Swapping residues in a nanobody against an OmpA-like domain

The target is an OmpA-like domain-containing protein from Rhodospirillales: MRVPFEPNQSALPTASTAGLDALIARLRKDDSLRVQLLAYADGDEDNANKARRLSLSRALAVRAYLIDKQIQSTRMDVRALGNRTKESPKDRVDVVLVSR

The starting nanobody, numbered sequentially along its chain rather than by an antibody scheme, is: QVQLQESGGGLVQPGGSLRLSCTASESNVELIEMGWYRQISGKERELVARIGFFNGRTDYSDSVKGRFTITRDNTKNTVYLQMNSLKRGDTAVYYCNAMYLRSYYLRGIWGQGTQVTVSS

A model of the two together, with the target as the first chain:
Amino acid sequence: MRVPFEPNQSALPTASTAGLDALIARLRKDDSLRVQLLAYADGDEDNANKARRLSLSRALAVRAYLIDKQIQSTRMDVRALGNRTKESPKDRVDVVLVSR
Amino acid sequence: QVQLQESGGGLVQPGGSLRLSCTASESNVELIEMGWYRQISGKERELVARIGFFNGRTDYSDSVKGRFTITRDNTKNTVYLQMNSLKRGDTAVYYCNAMYLRSYYLRGIWGQGTQVTVSS
């Protein structure tokens, strides 16, 4: 699933919590599943470090929601990819379920 | 590689205080967050306190709010946990945790653990 963010913001959008809760339910039912958090932020080459730090803040917001819902951090792979995306929206976190 | 040096545990009476410290010994990584978790005998490891290195945001478990305070020294990659008004239920092994970026990847590391015993 894809979590869109407002430009220059890292607050977890409330519109995404229903989709995250469904994904959390799948993680609870199947211990072999892990989750990847692939975070991005819009930015040009001159602001690559700012984009990386903003993408990290977004990833941590999603991660914190999952931890609050009792998903173990050892089941998560978090990447702060900054502006390294060609897909839209650029301001996003992709939440991907993967098998062990 | 990142390594954690923990100190400050021990034996203390109820109502007493202890201060834990934890230092991350790697200069070539970006520290994101540090904190403490504890393991009470027979239970799973639980969050006690954490602090973000970017934004200074702190997070405490409900059981320690108002009694414990986490602070940091960015110049030394060190965090401190001031534990006041200690109760017998605070007896546990306390583990330092650090989260850091290596390239794009968020990584975590645990300390060896420090025993805190609250007993009269």

All structures here are computer models, and every effect on binding is predicted from them, not measured.

The first candidate makes three swaps in the starting nanobody, which is the reference until something beats it. F54 in CDR2 rests against target R53, while in CDR3, L101 lies against target L56 and S103 grazes target R52. Would you class F54W with L101Q and S103Y as affinity-enhancing, affinity-reducing or neutral?

Result: Predicted to be strongly affinity-reducing. The model cannot place this candidate reliably. Losing a hydrophobic partner for L56 or crowding the helix with larger rings could be responsible, but the swaps cannot be judged separately.

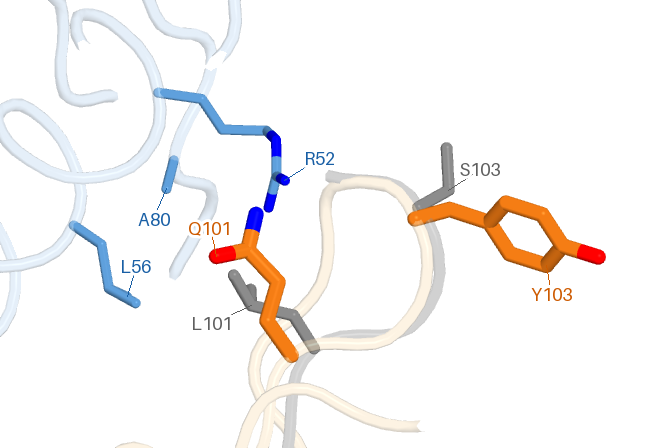
L101Q and S103Y are shown near target R52, L56 and A80, with old side chains in gray, new ones in orange and target residues in blue. The close-ups each come from a single predicted structure, whose polar contacts are dashed; the text goes by what most predictions agree on, which may be fewer bonds.

Binder I32, in CDR1, also sits against L56 on the target's helix. What do you predict I32L does to complex formation?

Result: Complex formation is predicted to be disfavoured, and no dependable pose emerges. Leucine has the same size and hydrophobic character as isoleucine but branches farther from the backbone, so shape may matter here.

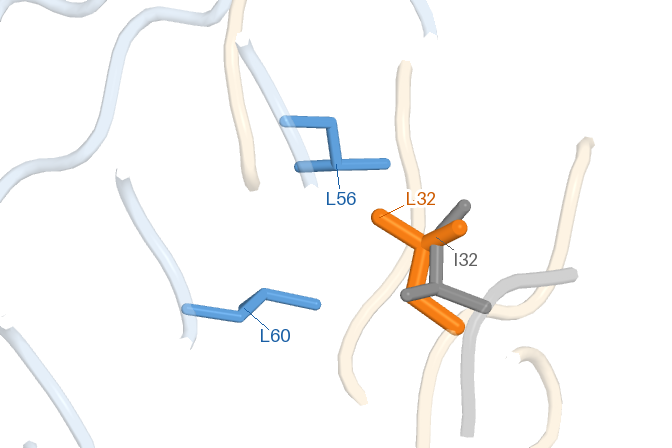
I32L is shown with target L56 and L60.

Binder L106, in CDR3, touches V78 on a target strand, and their backbones are hydrogen bonded. In which direction, if any, does L106I move binding?

Result: Downward: predicted binding deteriorates. The placement is too uncertain to read contacts from. Branching next to the backbone may fit less well where the chains run so close together.

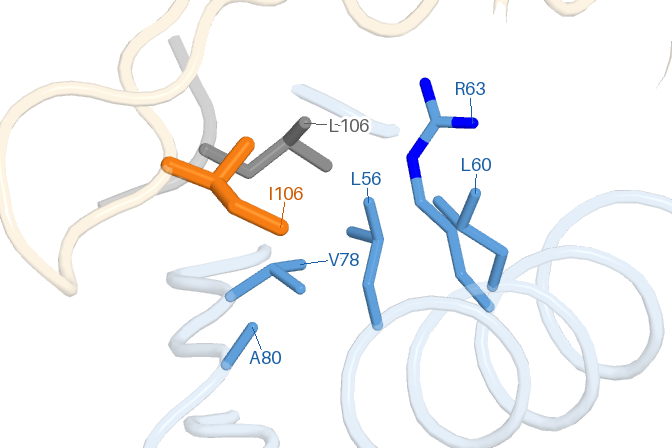
L106I is shown with target L56, L60, R63, V78 and A80.

The next candidate changes only binder L101, the CDR3 leucine against target L56. Would L101K bind more weakly than the reference, or more strongly?

Result: Much more weakly, the prediction says, with no convincing pose. Lysine probably suits this spot poorly because it brings a charge to a hydrophobic contact, and a positive one near target R52.

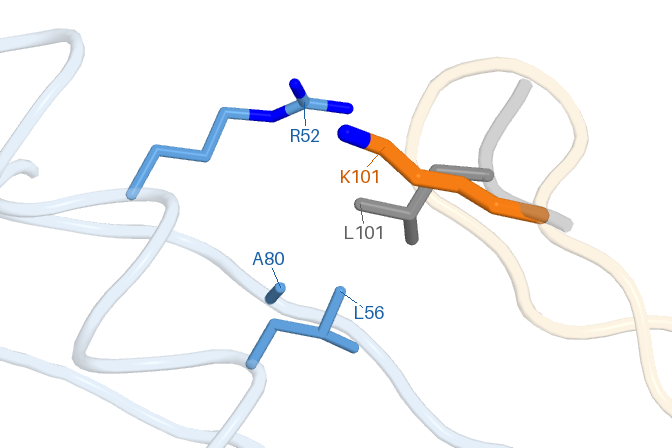
L101K is shown with target R52, L56 and A80.

Binder F54 leans on target R53, and binder L106 meets target V78 through both side chain and backbone. If we introduce F54W and L106N, does binding go down?

Result: Yes, it is predicted to drop sharply, and the model settles on no clear arrangement. Asparagine is a polar substitute at a nonpolar contact, though the bulkier tryptophan may share the blame.

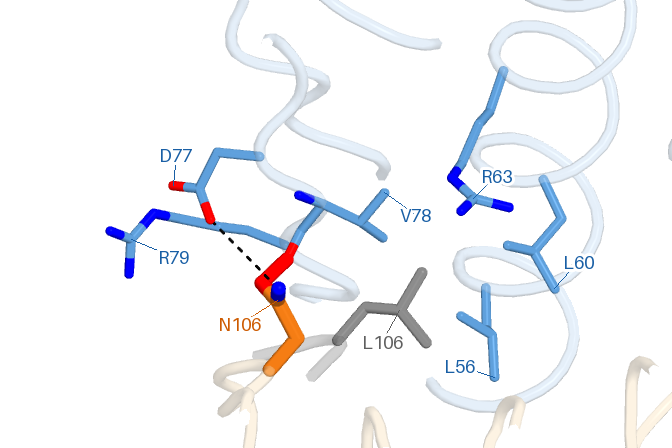
L106N is shown with target L56, L60, R63 and D77 to R79.

Binder E30, in CDR1, forms salt bridges with target R52 and R53. Binder Y104, in CDR3, lies against target A80, L81 and R84, hydrogen bonding to R84 and, backbone to backbone, to A80. Is E30V with Y104I affinity-enhancing, affinity-reducing or neutral?

Result: Strongly affinity-reducing in the prediction, with no trustworthy pose. Neither new side chain can make a salt bridge or hydrogen bond, so the pair plausibly leaves target arginines without polar partners.

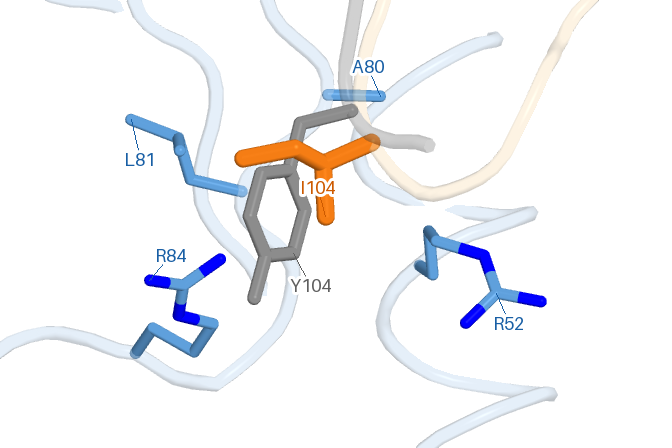
Y104I is shown with target R52, A80, L81 and R84.

Binder Y104 and L106 hydrogen bond to the target backbone at A80 and V78, and their side chains touch those residues too. How do Y104S and L106D together affect complex formation?

Result: Complex formation is predicted to be heavily disfavoured, and the binder's position is unresolved. Serine gives up the ring's broad surface, while aspartate puts a charge by the nonpolar V78. Either could be costly.

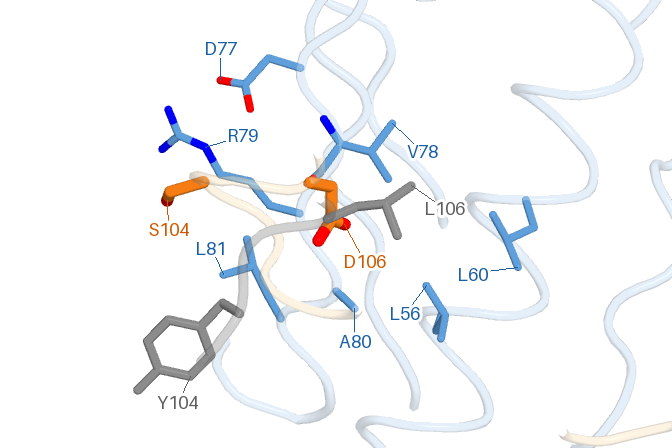
Y104S and L106D, laid onto the earlier design's pose, are shown with target L56, L60 and D77 to L81.

Binder Y104 reaches from A80 on the target strand to L81 and R84 in the adjoining loop. Which way, if any, does Y104D alone shift binding?

Result: Upward: predicted binding improves, and this candidate becomes the reference. D104 keeps the backbone bond to A80 and the contact with L81, and forms salt bridges with target R79 and R84. A negative charge between these arginines appears to be worth more than the ring.

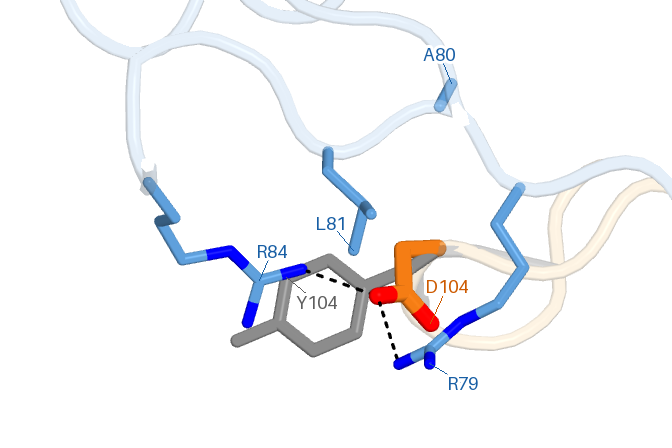
Y104D is shown with target R79, A80, L81 and R84.

In the binder's CDR3, M99 only brushes target R63, and Y105 rests on target R79. Would a candidate with M99L and Y105R bind more weakly or more strongly than the reference?

Result: More strongly, by prediction, so both swaps enter the reference. L99 settles against R63, which binder L106 now touches too. R105 stays against R79 and forms a salt bridge with target D77. These gains seem to outweigh the like charges of R105 and R79, though neither swap can be credited alone.

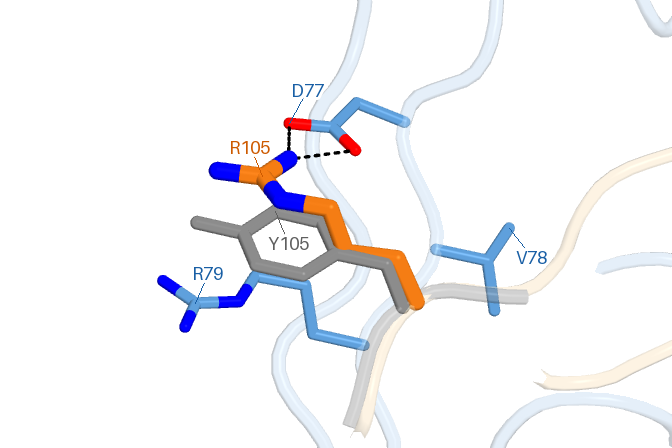
Y105R is shown with target D77, V78 and R79.

Binder L99 now lies against R63, a positively charged residue on the target helix. If we introduce L99D, does binding go down?

Result: Yes, the predicted drop is large. D99 holds no lasting contact with the target. Opposite charges look like a match, but aspartate may be too short to pair with R63 from here, and the leucine's packing is lost.

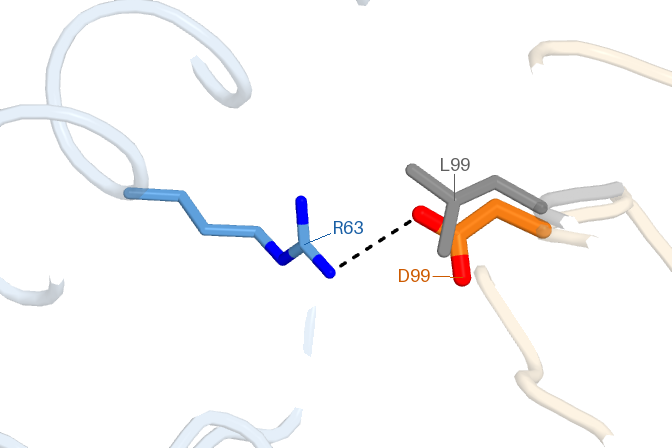
L99D is shown with target R63.

Binder I32 and L101 both touch target L56, and binder S103 started out with only a glancing contact to target R52. How would you class I32V with L101E and S103G: affinity-enhancing, affinity-reducing or neutral?

Result: Predicted to be strongly affinity-reducing. V32 and E101 still touch L56, E101 gains a salt bridge with R52, and G103 has no stable contact. Elsewhere, binder E44 meets target Q70 and binder F54 meets L56, while binder L106 leaves R63. The contacts do not readily explain so large a loss, though less hydrophobic cover for L56 or a more flexible CDR3 might.

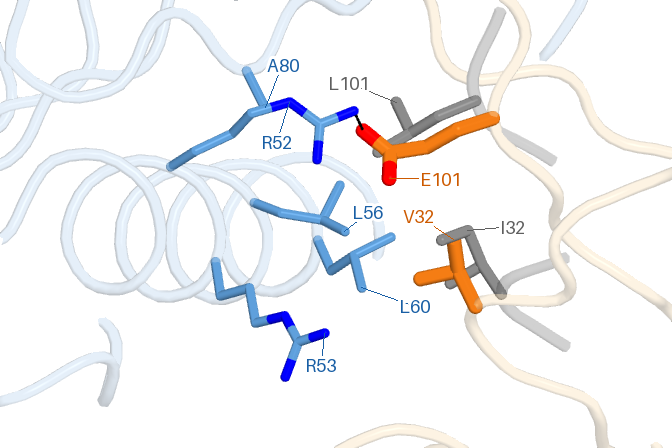
L101E and I32V are shown with target R52, R53, L56, L60 and A80.

Binder L101 covers target L56, while binder R105 pairs with target D77 and lies along target R79. What do you expect L101N with R105F to do to complex formation?

Result: Complex formation is predicted to be greatly disfavoured, with no reliable pose. Phenylalanine cannot supply the salt bridge, and asparagine is a poor partner for a leucine, so both probably contribute.

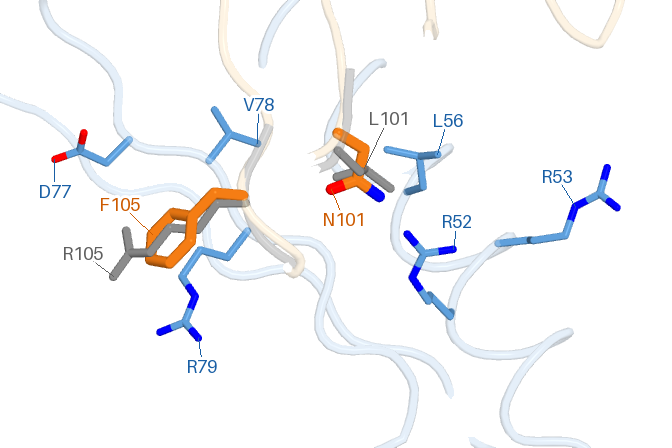
R105F and L101N are shown with target R52, R53, L56 and D77 to R79.

Beside binder R105 and its salt bridge to target D77, binder L106 touches target R63 and V78. In which direction, if any, do R105N and L106M take binding?

Result: Downward: binding is predicted to deteriorate. M106 preserves the leucine's contacts, including the backbone bond to V78. N105 hydrogen bonds to target R79 but loses the D77 bridge, and binder L99 comes away from R63. Those losses may account for the decline.

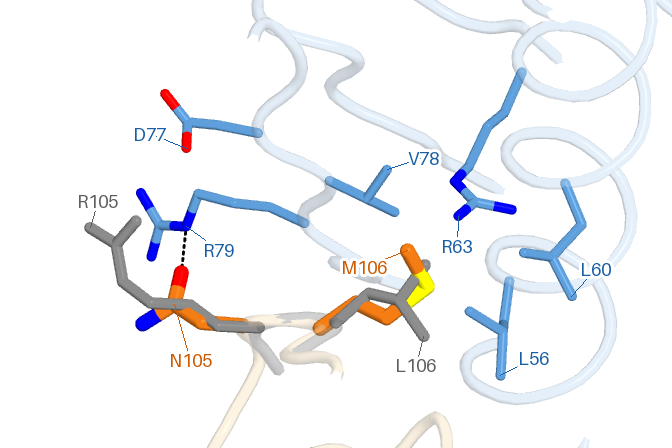
L106M and R105N are shown with target L56, L60, R63 and D77 to R79.

We return to binder L101, against target L56, and binder R105, paired with target D77. Would L101N with R105K bind more weakly or more strongly than the reference?

Result: Far more weakly, according to the model, which finds no firm placement. Lysine retains the positive charge that phenylalanine lacked, yet the outcome is similar. Suspicion falls on the shared L101N, although it is never tried alone.

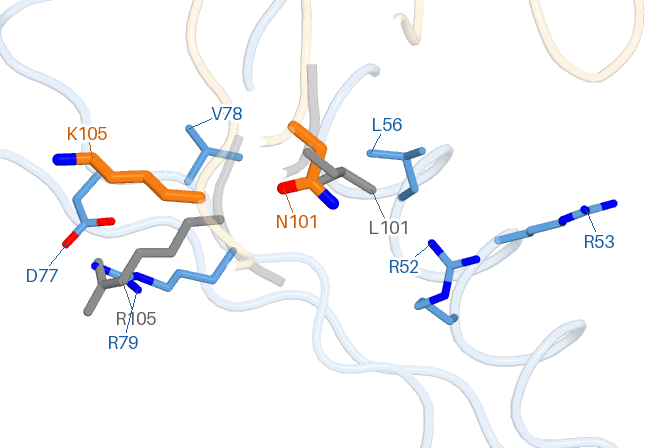
R105K and L101N are shown with target R52, R53, L56 and D77 to R79.

The next candidate alters the same contacts with target L56 and D77, along with binder S103 near target R52. If we introduce L101D, S103I and R105K, does binding go down?

Result: Yes, it is predicted to fall steeply, and the pose is uncertain. The swaps cannot be separated, but every candidate with a polar or charged residue at binder position 101 has fared far worse, which suggests that L56 needs a nonpolar neighbour.

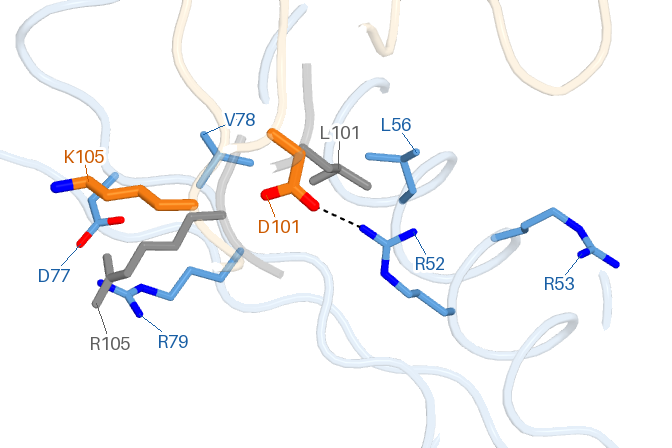
R105K and L101D are shown with target R52, R53, L56 and D77 to R79.

Binder E33 in CDR1, R57 in CDR2 and G108 in CDR3 make no consistent contact with the target. Is E33I with R57K and G108E affinity-enhancing, affinity-reducing or neutral?

Result: Predicted to be affinity-enhancing, and all three swaps join the reference. E108 forms a salt bridge with target R63 and a hydrogen bond to target S73. I33 just reaches target L60, K57 has no steady partner, and binder L106 loses its contact with R63. E108 is the likeliest source of the gain, but no candidate isolates it.

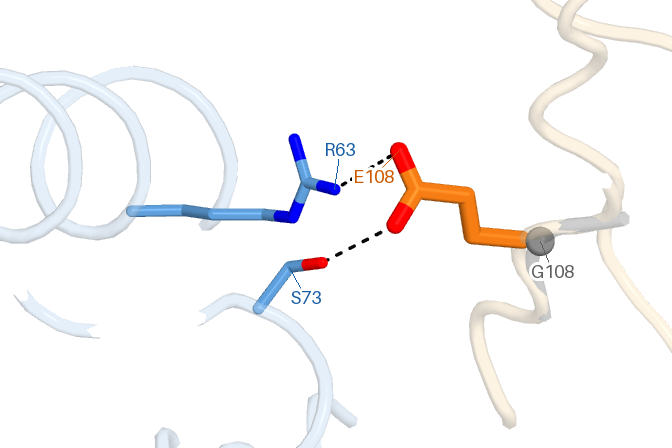
G108E is shown with target R63 and S73.

Binder L99 rests on target R63, which now also pairs with binder E108. What does L99E do to complex formation?

Result: Complex formation is predicted to be disfavoured. E99 does form a salt bridge with R63, but E108 loses its bonds to both R63 and S73. The glutamates probably compete for the same arginine, and, as with L99D, the leucine's nonpolar surface is gone.

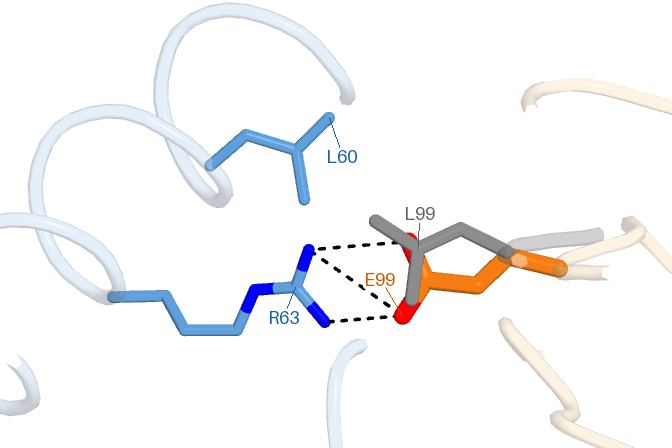
L99E is shown with target L60 and R63.

The best design carries E33I, R57K, M99L, Y104D, Y105R and G108E. It is predicted to bind far better than the start, with moderate confidence in the modelled interface. Its sequence is: QVQLQESGGGLVQPGGSLRLSCTASESNVELIIMGWYRQISGKERELVARIGFFNGKTDYSDSVKGRFTITRDNTKNTVYLQMNSLKRGDTAVYYCNALYLRSDRLREIWGQGTQVTVSS

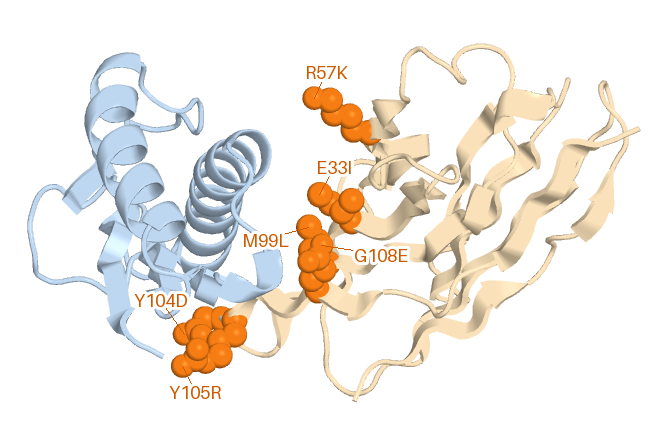
The final complex is shown with the target in pale blue, the binder in pale orange and side chains that differ from the start as orange spheres.

For this target, the predictions favour a CDR3 that bonds to the backbone at V78 and A80 and sets its charges beside specific partners. The clearest case is aspartate at binder position 104, between target R79 and R84. Arginine at 105 facing target D77 and glutamate at 108 facing target R63 and S73 also appear useful, though each arrives with other swaps. Binder E30 and F54 remain against target R52 and R53, respectively, and neither is tested alone.

The predictions also favour well-fitted hydrophobic side chains: binder I32 and L101 on target L56, L99 on target R63, and L106 on target V78. They count against polar or charged residues at 101 and 106, acids at 99, and even the mild swaps I32L and L106I. Although the target surface is rich in arginine, a new salt bridge does not appear to pay when it costs a hydrophobic contact at 99 or 101 or displaces an existing pair.